Researcher: The target is adenine phosphoribosyltransferase from the Terrabacteria group: MSSPVRVLDELDAELRAASGLVREVPDFPEPGVLFRDISPMLADGRALAAVVAALGRGHDFDVVAGVEARGFLLGAAVAQAHGTGVVGLRKPGKLPEVAHRVDYRLEYGSASLELPAGTLRAGQRVLVVDDVLATGGTLNAACELVRSAGSEVAAATVVLELTALGGRNKVPDVALHALLTA

The starting design is a 73-residue minibinder: DDELEARYRARAERVLAKLRERRRERYGGDDDDDDSVRAEIIAVPNGILVLKVIFSDDDGDEDYDYYFVNMNQ

The two are predicted to dock like this:
Amino acid sequence: MSSPVRVLDELDAELRAASGLVREVPDFPEPGVLFRDISPMLADGRALAAVVAALGRGHDFDVVAGVEARGFLLGAAVAQAHGTGVVGLRKPGKLPEVAHRVDYRLEYGSASLELPAGTLRAGQRVLVVDDVLATGGTLNAACELVRSAGSEVAAATVVLELTALGGRNKVPDVALHALLTA
Amino acid sequence: DDELEARYRARAERVLAKLRERRRERYGGDDDDDDSVRAEIIAVPNGILVLKVIFSDDDGDEDYDYYFVNMNQ
């Protein structure tokens, strides 16, 4: 059996209620397969507010960096709620001017993230946001990208951590916060 | 173990084939469009096969989701 979804901050009642909206679709696309979908949680305004508040809680930051593409919505929402700007960390080939790029290994291949020119400044504190932490390569690359601009990673925050994949161990020296685990 | 790896790969291929079939039924494609959906085995913790299923759009942009396959049943 896959691990059930649980809320790491058990005292956050609004986040606990929001977690009940994560849709688990058993036997999809076939028997014995489980699919988890956070879309219903994010579609609910009260749940989205709870998620956004939790992603930014306890951290001081000047700007949010959202990881393409699934971190863009959450990153923008956190930035808006906390009165900061947001920067999208992009897949390669999409930006007209790239300030920095980080290449990293996946279990089956490689990938890159790019930082738009003219966005992050040295000394800024950056909250890195994505929706899921799996093996950690992407989130670590996002943190390295922030550091390459001379900025500091205030924290890396995700909605859901897949703990059995060990991705947290791939992101050293970062305050790493996950709202839910599975 | 070569037998165990073969079991994991075979199950991953069945899940992928089903996802491709559902995509063809929904969007009206043929077998040539199957390359727009791919799968990678990420890990097999405690008998749960974790698949990363990658979807490509017409512009070549990729996204993905994770599927959890109980290999113990």
């Amino acid at each position: 059996m896959s691990s059930p979804v649980r809320v790491l901050d058990e005292l956050d009642a609004e986040l606990r209620a929001a977690s009940g909206l994560v849709r688990e679709v058993p036997d999809f696309p076939e028997p014995g397969v489980l699919f988890r979908d956070i879309s219903p949680m994010l579609a609910d305004g009260r749940a989205l507010a709870a998620v956004v508040a939790a992603l930014g809680r306890g951290h001081d930051f000047d700007v949010v960096a959202g990881v393409e593409a699934r971190g863009f919505l959450l990153g923008a929402a956190v930035a808006q709620a906390h009165g900061t700007g947001v920067v999208g960390l992009r897949k390669p080939g999409k930006l007209p001017e790239v300030a920095h790029r980080v290449d990293y290994r996946l279990e089956y291949g490689s990938a890159s993230l790019e930082l738009p020119a003219g966005t992050l400044r040295a000394g800024q504190r950056v909250l890195v946001v994505d929706d899921v932490l799996a093996t950690g390569g992407t989130l670590n690359a996002a943190c390295e990208l922030v550091r390459s601009a001379g900025s500091e990673v205030a924290a890396a925050t995700v909605v859901l951590e897949l703990t059995a994949l060990g991705g947290r161990n791939k992101v050293p020296d970062v305050a790493l916060h996950a709202l839910l685990t599975a | 173990d070569d037998e165990l790896e073969a079991r994991y790969r075979a199950r991953a291929e069945r899940v992928l084939a089903k996802l491709r079939e559902r995509r063809r039924e929904r969007y009206g494609g043929d077998d040539d469009d199957d390359d727009s959906v791919r799968a990678e085995i990420i890990a097999v913790p405690n008998g749960i096969l974790v698949l990363k299923v990658i979807f490509s759009d017409d512009d070549g942009d990729e996204d993905y989701d994770y599927y959890f396959v109980n290999m113990n049943q």

Where do they meet?

Modeller: The binder's third strand pairs with the target's backbone at L34 and runs past target F35 and R70. Its first helix covers the target's F28 to P31 loop, and its first two strands reach target L165. All structures, and all verdicts on whether binding rises, falls or holds, come from computation rather than measurement.

Researcher: I need a candidate at least as good as the baseline, the best design so far. Do the binder substitutions R7->E and I54->K clear that bar?

Modeller: Neither R7 in the first helix nor I54 in the second strand steadily touches the target. No, predicted binding falls short. The replacements make no steady contact either, so the interface doesn't explain it.

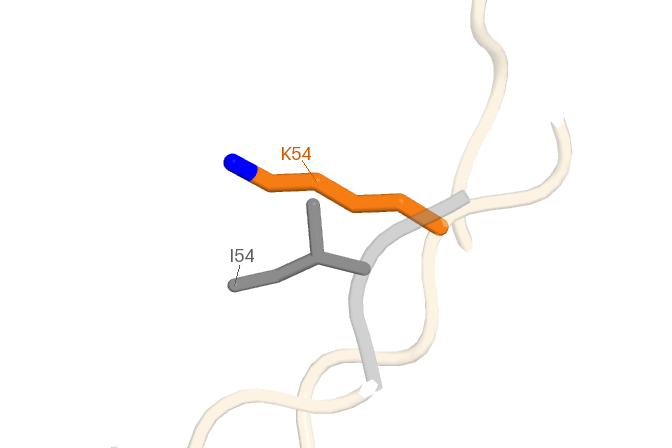
I54->K, with no target residue near enough to draw; close-ups show old side chains gray, new ones orange and target residues blue. Here and below, any dashes link polar atoms that lie close in one sampled model; the text follows the consensus of the predictions, so the two can differ.

Researcher: I'm thinking about L19->W with D61->E. Worth it?

Modeller: Helix residue L19 rests on target P29, and third-strand D61 forms a salt bridge with target K94. Probably not; binding is predicted to fall. Tryptophan adds target F28. Glutamate keeps the bridge but nears target E68, and binder N70 loses its backbone bond to target G32. Charge repulsion or that lost bond may contribute.

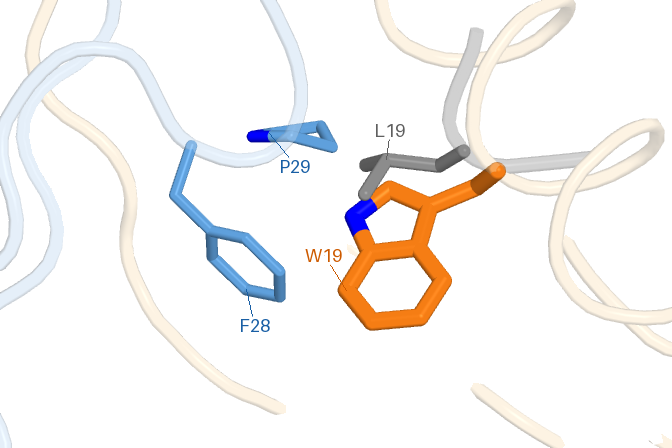
L19->W beside target F28 and P29.

Researcher: True or false: K18->L with Y67->R would outperform the baseline.

Modeller: Helix residue K18 touches target P29; third-strand Y67 nestles among target F28, P29, V33 and F35. False, a tie is predicted. Leucine adds target E30, arginine keeps only V33 and F35, and binder D65 loses its bridge to target R70. Gains and losses may cancel.

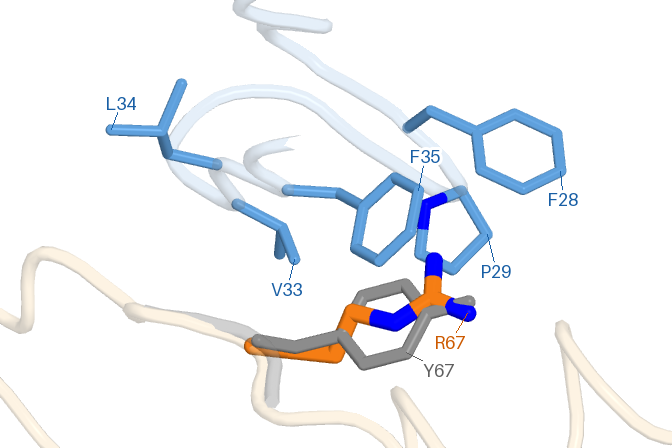
Y67->R among target F28, P29, V33 and F35.

Researcher: Does I48->L with Y67->N at least match the baseline?

Modeller: Second-strand I48 touches target M1, and Y67 covers that same hydrophobic patch. No, predicted binding falls far short. The candidate cannot be placed reliably, so its contacts are unknown. Small, polar asparagine may cover the patch poorly, though neither substitution is isolated.

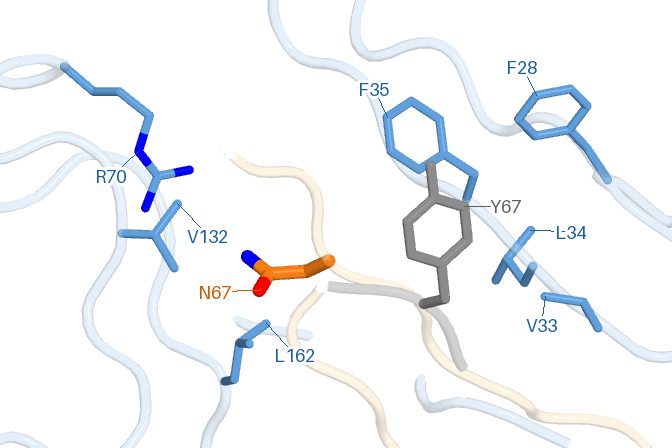
Y67->N laid onto the earlier pose, near target F28, V33 and F35.

Researcher: Is P45->V with D65->F worth making?

Modeller: Loop residue P45 touches target A164; third-strand D65 meets target F35 and bridges to R70. Not for binding; no change is expected. Valine keeps A164, phenylalanine keeps F35, and binder I42 gains target T135. Nonpolar contact may offset the lost bridge.

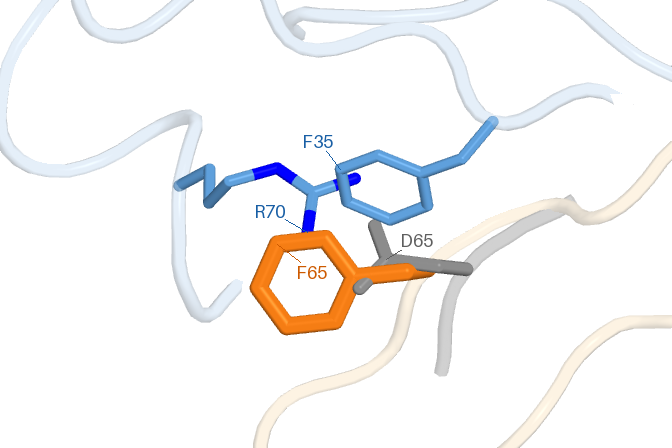
D65->F beside target F35 and R70.

Researcher: True or false: P45->D with F68->S would beat the baseline.

Modeller: P45 meets target A164, while third-strand F68 lies against target L34 and L162. False, it is predicted to underperform. Aspartate only grazes A164. Serine keeps the backbone bond to L34 but loses the ring's packing, and binder Y66 also leaves L162. Both replacements probably suit these nonpolar surfaces poorly.

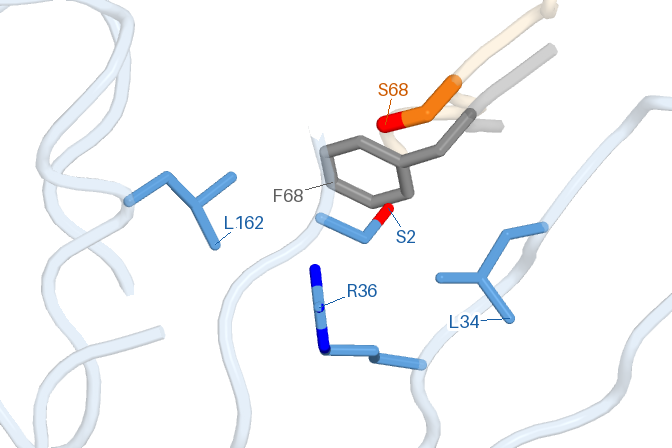
F68->S with target S2, L34, R36 and L162.

Researcher: Would R11->L with L19->I be at least as good as the baseline?

Modeller: Helix residue R11 bridges to target E30 and hydrogen-bonds to the backbone of target P31; L19 touches target P29. No, predicted binding is far weaker, and no dependable pose emerges. Leucine cannot make arginine's polar bonds, a plausible cause, although isoleucine may also contribute.

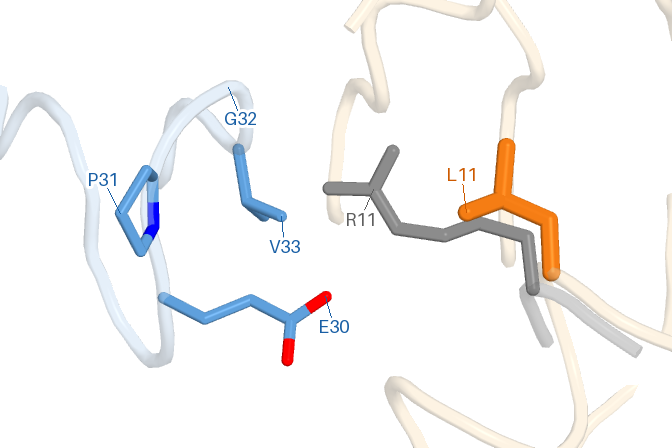
R11->L near target E30, P31, G32 and V33.

Researcher: How about A43->G with D65->Y? Worth it?

Modeller: First-strand A43 grazes target L165; D65 meets target F35 and R70. Probably, yes. A gain in binding is predicted, and both enter the baseline. Glycine still only brushes L165, while tyrosine gives up the salt bridge and lies across target F35 and D37. Its hydroxyl-tipped ring may suit this partly polar surface, but glycine's share is unresolved.

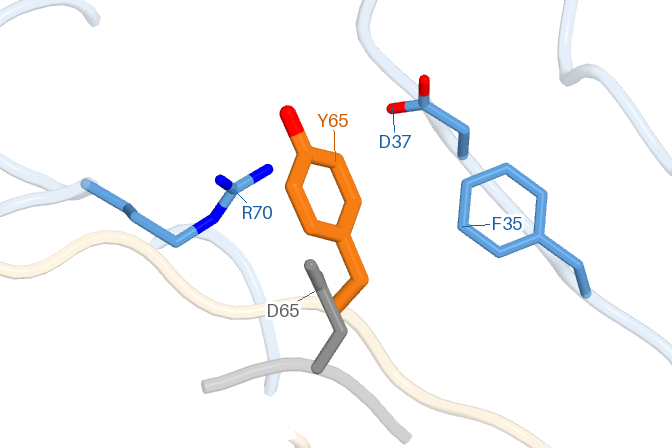
D65->Y with target F35, D37 and R70.

Researcher: True or false: R22->I with Y65->H would outperform this baseline.

Modeller: Helix residue R22 leans on target F28, and Y65 spans target F35 and D37. False, the two are expected to tie. Isoleucine retains F28 and histidine retains only F35, suggesting that the D37 contact is dispensable here.

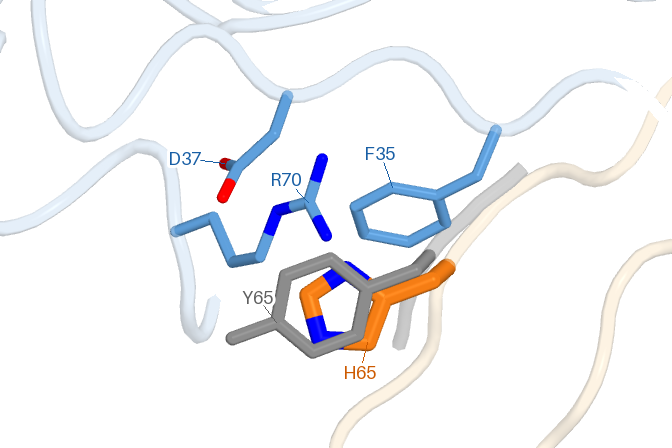
Y65->H with target F35, D37 and R70.

Researcher: Does E40->I with D61->E hold up to the baseline?

Modeller: First-strand E40 now skims target L106, and D61 bridges to target K94. Yes, it matches it in predicted binding, and the baseline stays. Isoleucine meets target Y108; glutamate again keeps the bridge while approaching target E68. New packing might balance some repulsion, or both effects may be small.

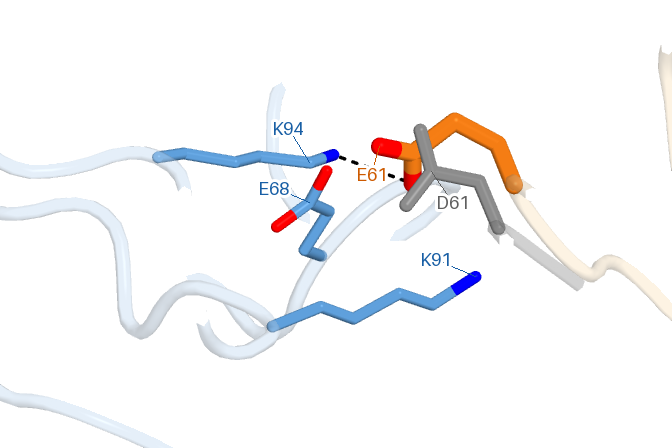
D61->E near target E68, K91 and K94, with the old binder laid onto the new pose.

Researcher: Is K18->L with F68->W worthwhile?

Modeller: K18 touches target P29; F68 now contacts target S2, L34, R36 and L162. Not for binding, which is predicted to hold steady. Leucine again adds target E30. Tryptophan loses the packing against L34 but keeps the backbone bond and the other contacts, so another aromatic ring seems acceptable.

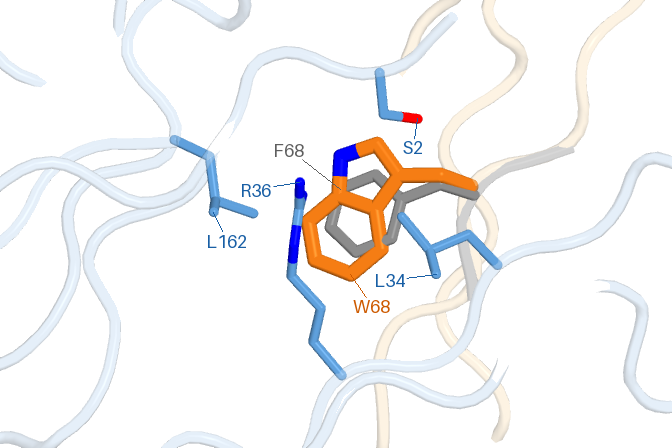
F68->W with target S2, L34, R36 and L162.

Researcher: True or false: K18->P with I42->L would surpass the baseline.

Modeller: K18 sits against target P29, and first-strand I42 against target L165. True, stronger binding is predicted, and both are carried forward. Proline keeps P29, while leucine reaches target T135 as well as L165. Binder R11 loses its bond to target P31. Leucine's different branching may fit better, though proline could also matter by bending the helix.

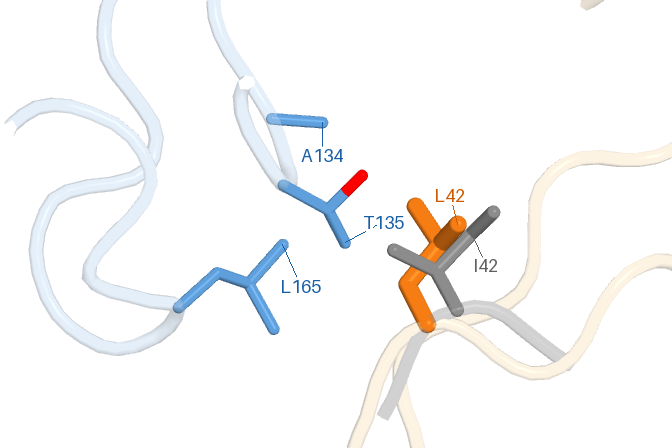
I42->L beside target A134, T135 and L165.

Researcher: Does G43->L with Y67->I clear the new bar?

Modeller: G43 hardly reaches target L165; Y67 covers target F28, P29, V33 and F35. No, it is predicted to fall far short. Isoleucine loses F28, and leucine meets target E107 and Y108. Binder V44 displaces binder P45 from target A164 and L165. Both the rearranged loop and the missing ring could be costly.

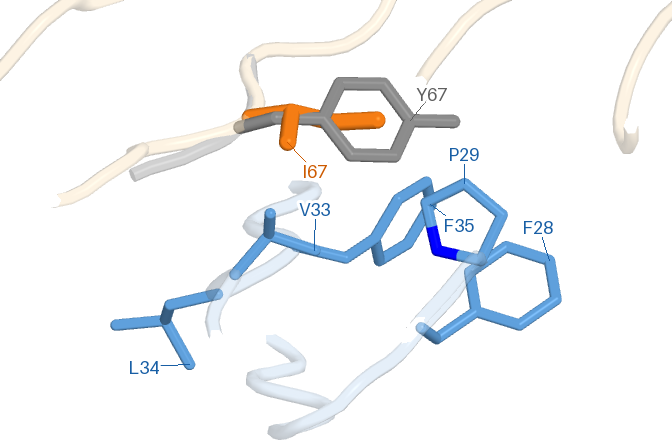
Y67->I among target F28, P29, V33 and F35.

Researcher: I'm considering L42->M with P45->I. Worth it?

Modeller: L42 contacts target T135 and L165, and P45 target A164 and L165. Probably not; weaker binding is expected. Isoleucine preserves the loop's contacts, but methionine only skims target E107, A134, T135 and L165. Its flexible chain may settle less snugly than leucine.

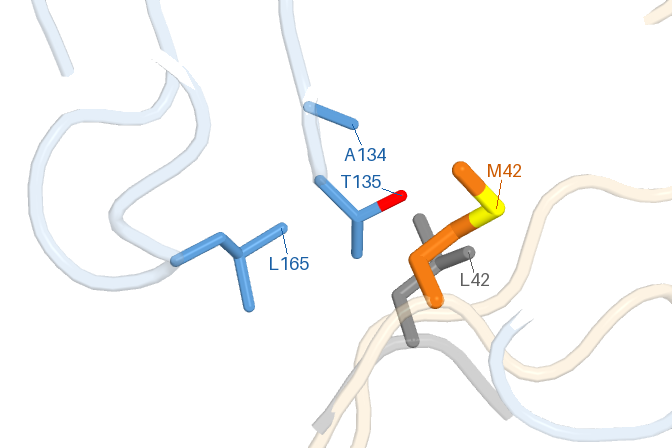
L42->M beside target A134, T135 and L165.

Researcher: True or false: R22->F with N70->F would outdo the baseline.

Modeller: R22 touches target F28, and third-strand N70 shares a backbone bond with target G32. False, a large drop is predicted. The pose shifts, leaving binder F22 without steady contact. Binder F70 bonds to target L34 and occupies the site that held binder F68, while binder D63 and Y64 lose their bonds to target R70. The added ring may pull the strand out of register.

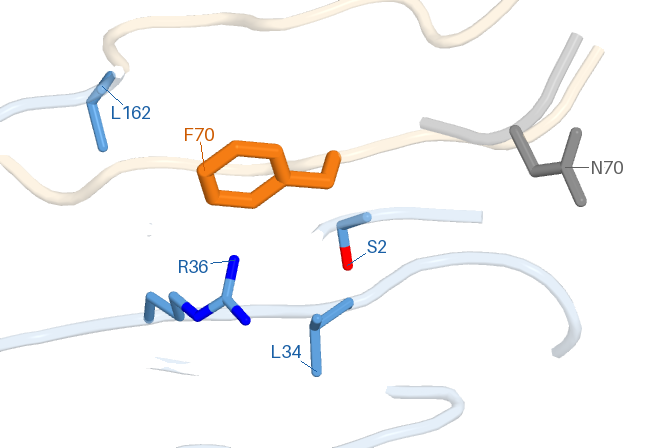
N70->F near target S2, L34, R36 and L162, with the old binder laid onto the new pose.

Researcher: Is D63->Y with Y67->W at least the baseline's equal?

Modeller: Third-strand D63 bridges to target R70, and Y67 fills the patch around target F28. No, computed binding falls short. Tryptophan keeps that patch and adds a hydrogen bond to F28's backbone, but the new tyrosine finds no steady partner. The lost bridge is the likelier cost, though it isn't isolated.

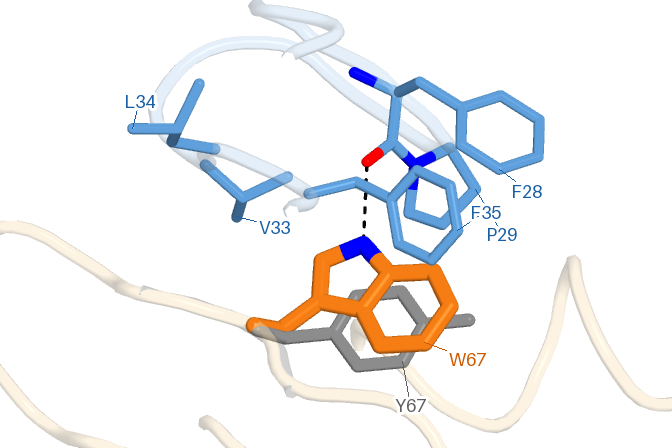
Y67->W among target F28, P29, V33 and F35.

Researcher: Would E40->F with L42->P be worth it?

Modeller: E40 brushes target L106; L42 meets target T135 and L165. Probably not; binding is predicted to decline. Phenylalanine gains target E107 and Y108, but proline loses T135, and binder Y64 and Y66 lose hydrogen bonds to target D131 and R36, respectively. Proline lacks a backbone NH and may distort the sheet.

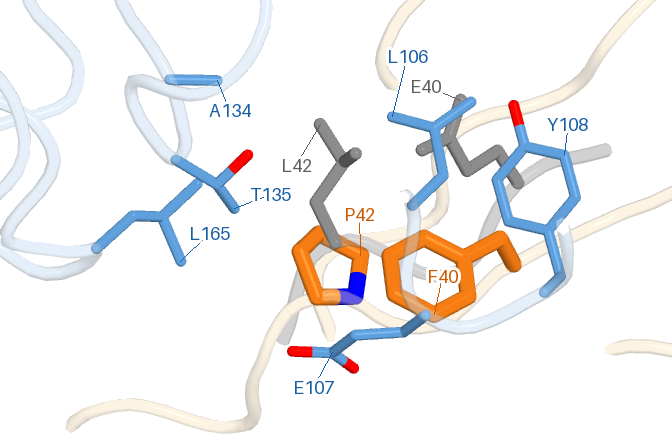
L42->P and E40->F with target E107, Y108, T135 and L165.

Researcher: True or false: L42->F with G43->L would beat the baseline.

Modeller: L42 lies against target T135 and L165, which G43 just brushes. False, it is predicted to underperform by a wide margin. Those contacts persist, but binder P45 and V50 leave target L165, and binder V44 again takes over at target A164 and L165. Both candidates with leucine at 43 show this takeover, suggesting crowding, though each carries another substitution.

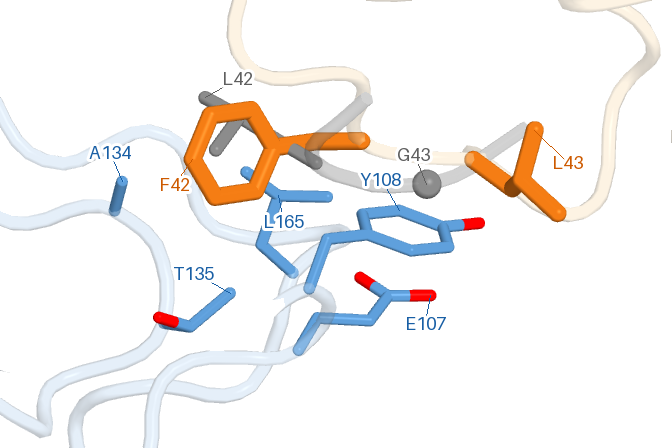
L42->F and G43->L with target Y108, A134, T135 and L165.

Researcher: Which design comes out best?

Modeller: The one carrying K18->P, I42->L, A43->G and D65->Y, with a confidently modelled interface and far better predicted binding than the start: DDELEARYRARAERVLAPLRERRRERYGGDDDDDDSVRAEILGVPNGILVLKVIFSDDDGDEDYYYYFVNMNQ

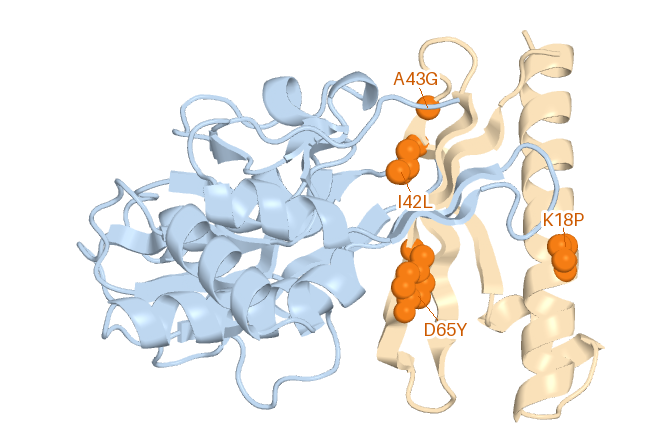
The final complex, target pale blue and binder pale orange, with side chains that differ from the start as orange spheres.

Researcher: What does this target want from a binder?

Modeller: The predictions favor a strand whose backbone pairs with target G32, L34 and R36. Along it, they favor rings at binder 65 over target F35, at 67 by target F28 and V33, and at 68 by target L162, although a candidate with arginine at 67 ties. Complementary charges flank this core: binder D63 with target R70, and binder R11 with target E30. Near target T135 and L165, they favor leucine at binder 42 beside a small residue at 43.

Because the substitutions come in pairs, the cautions are inferences. The predictions argue against bulk at binder 43, proline or methionine at 42, small polar residues at 67 or 68, a competing ring at 70, and removing the charge at 11 or 63. Extra contacts seem to help little when they disturb the strand pairing or the loop against target A164.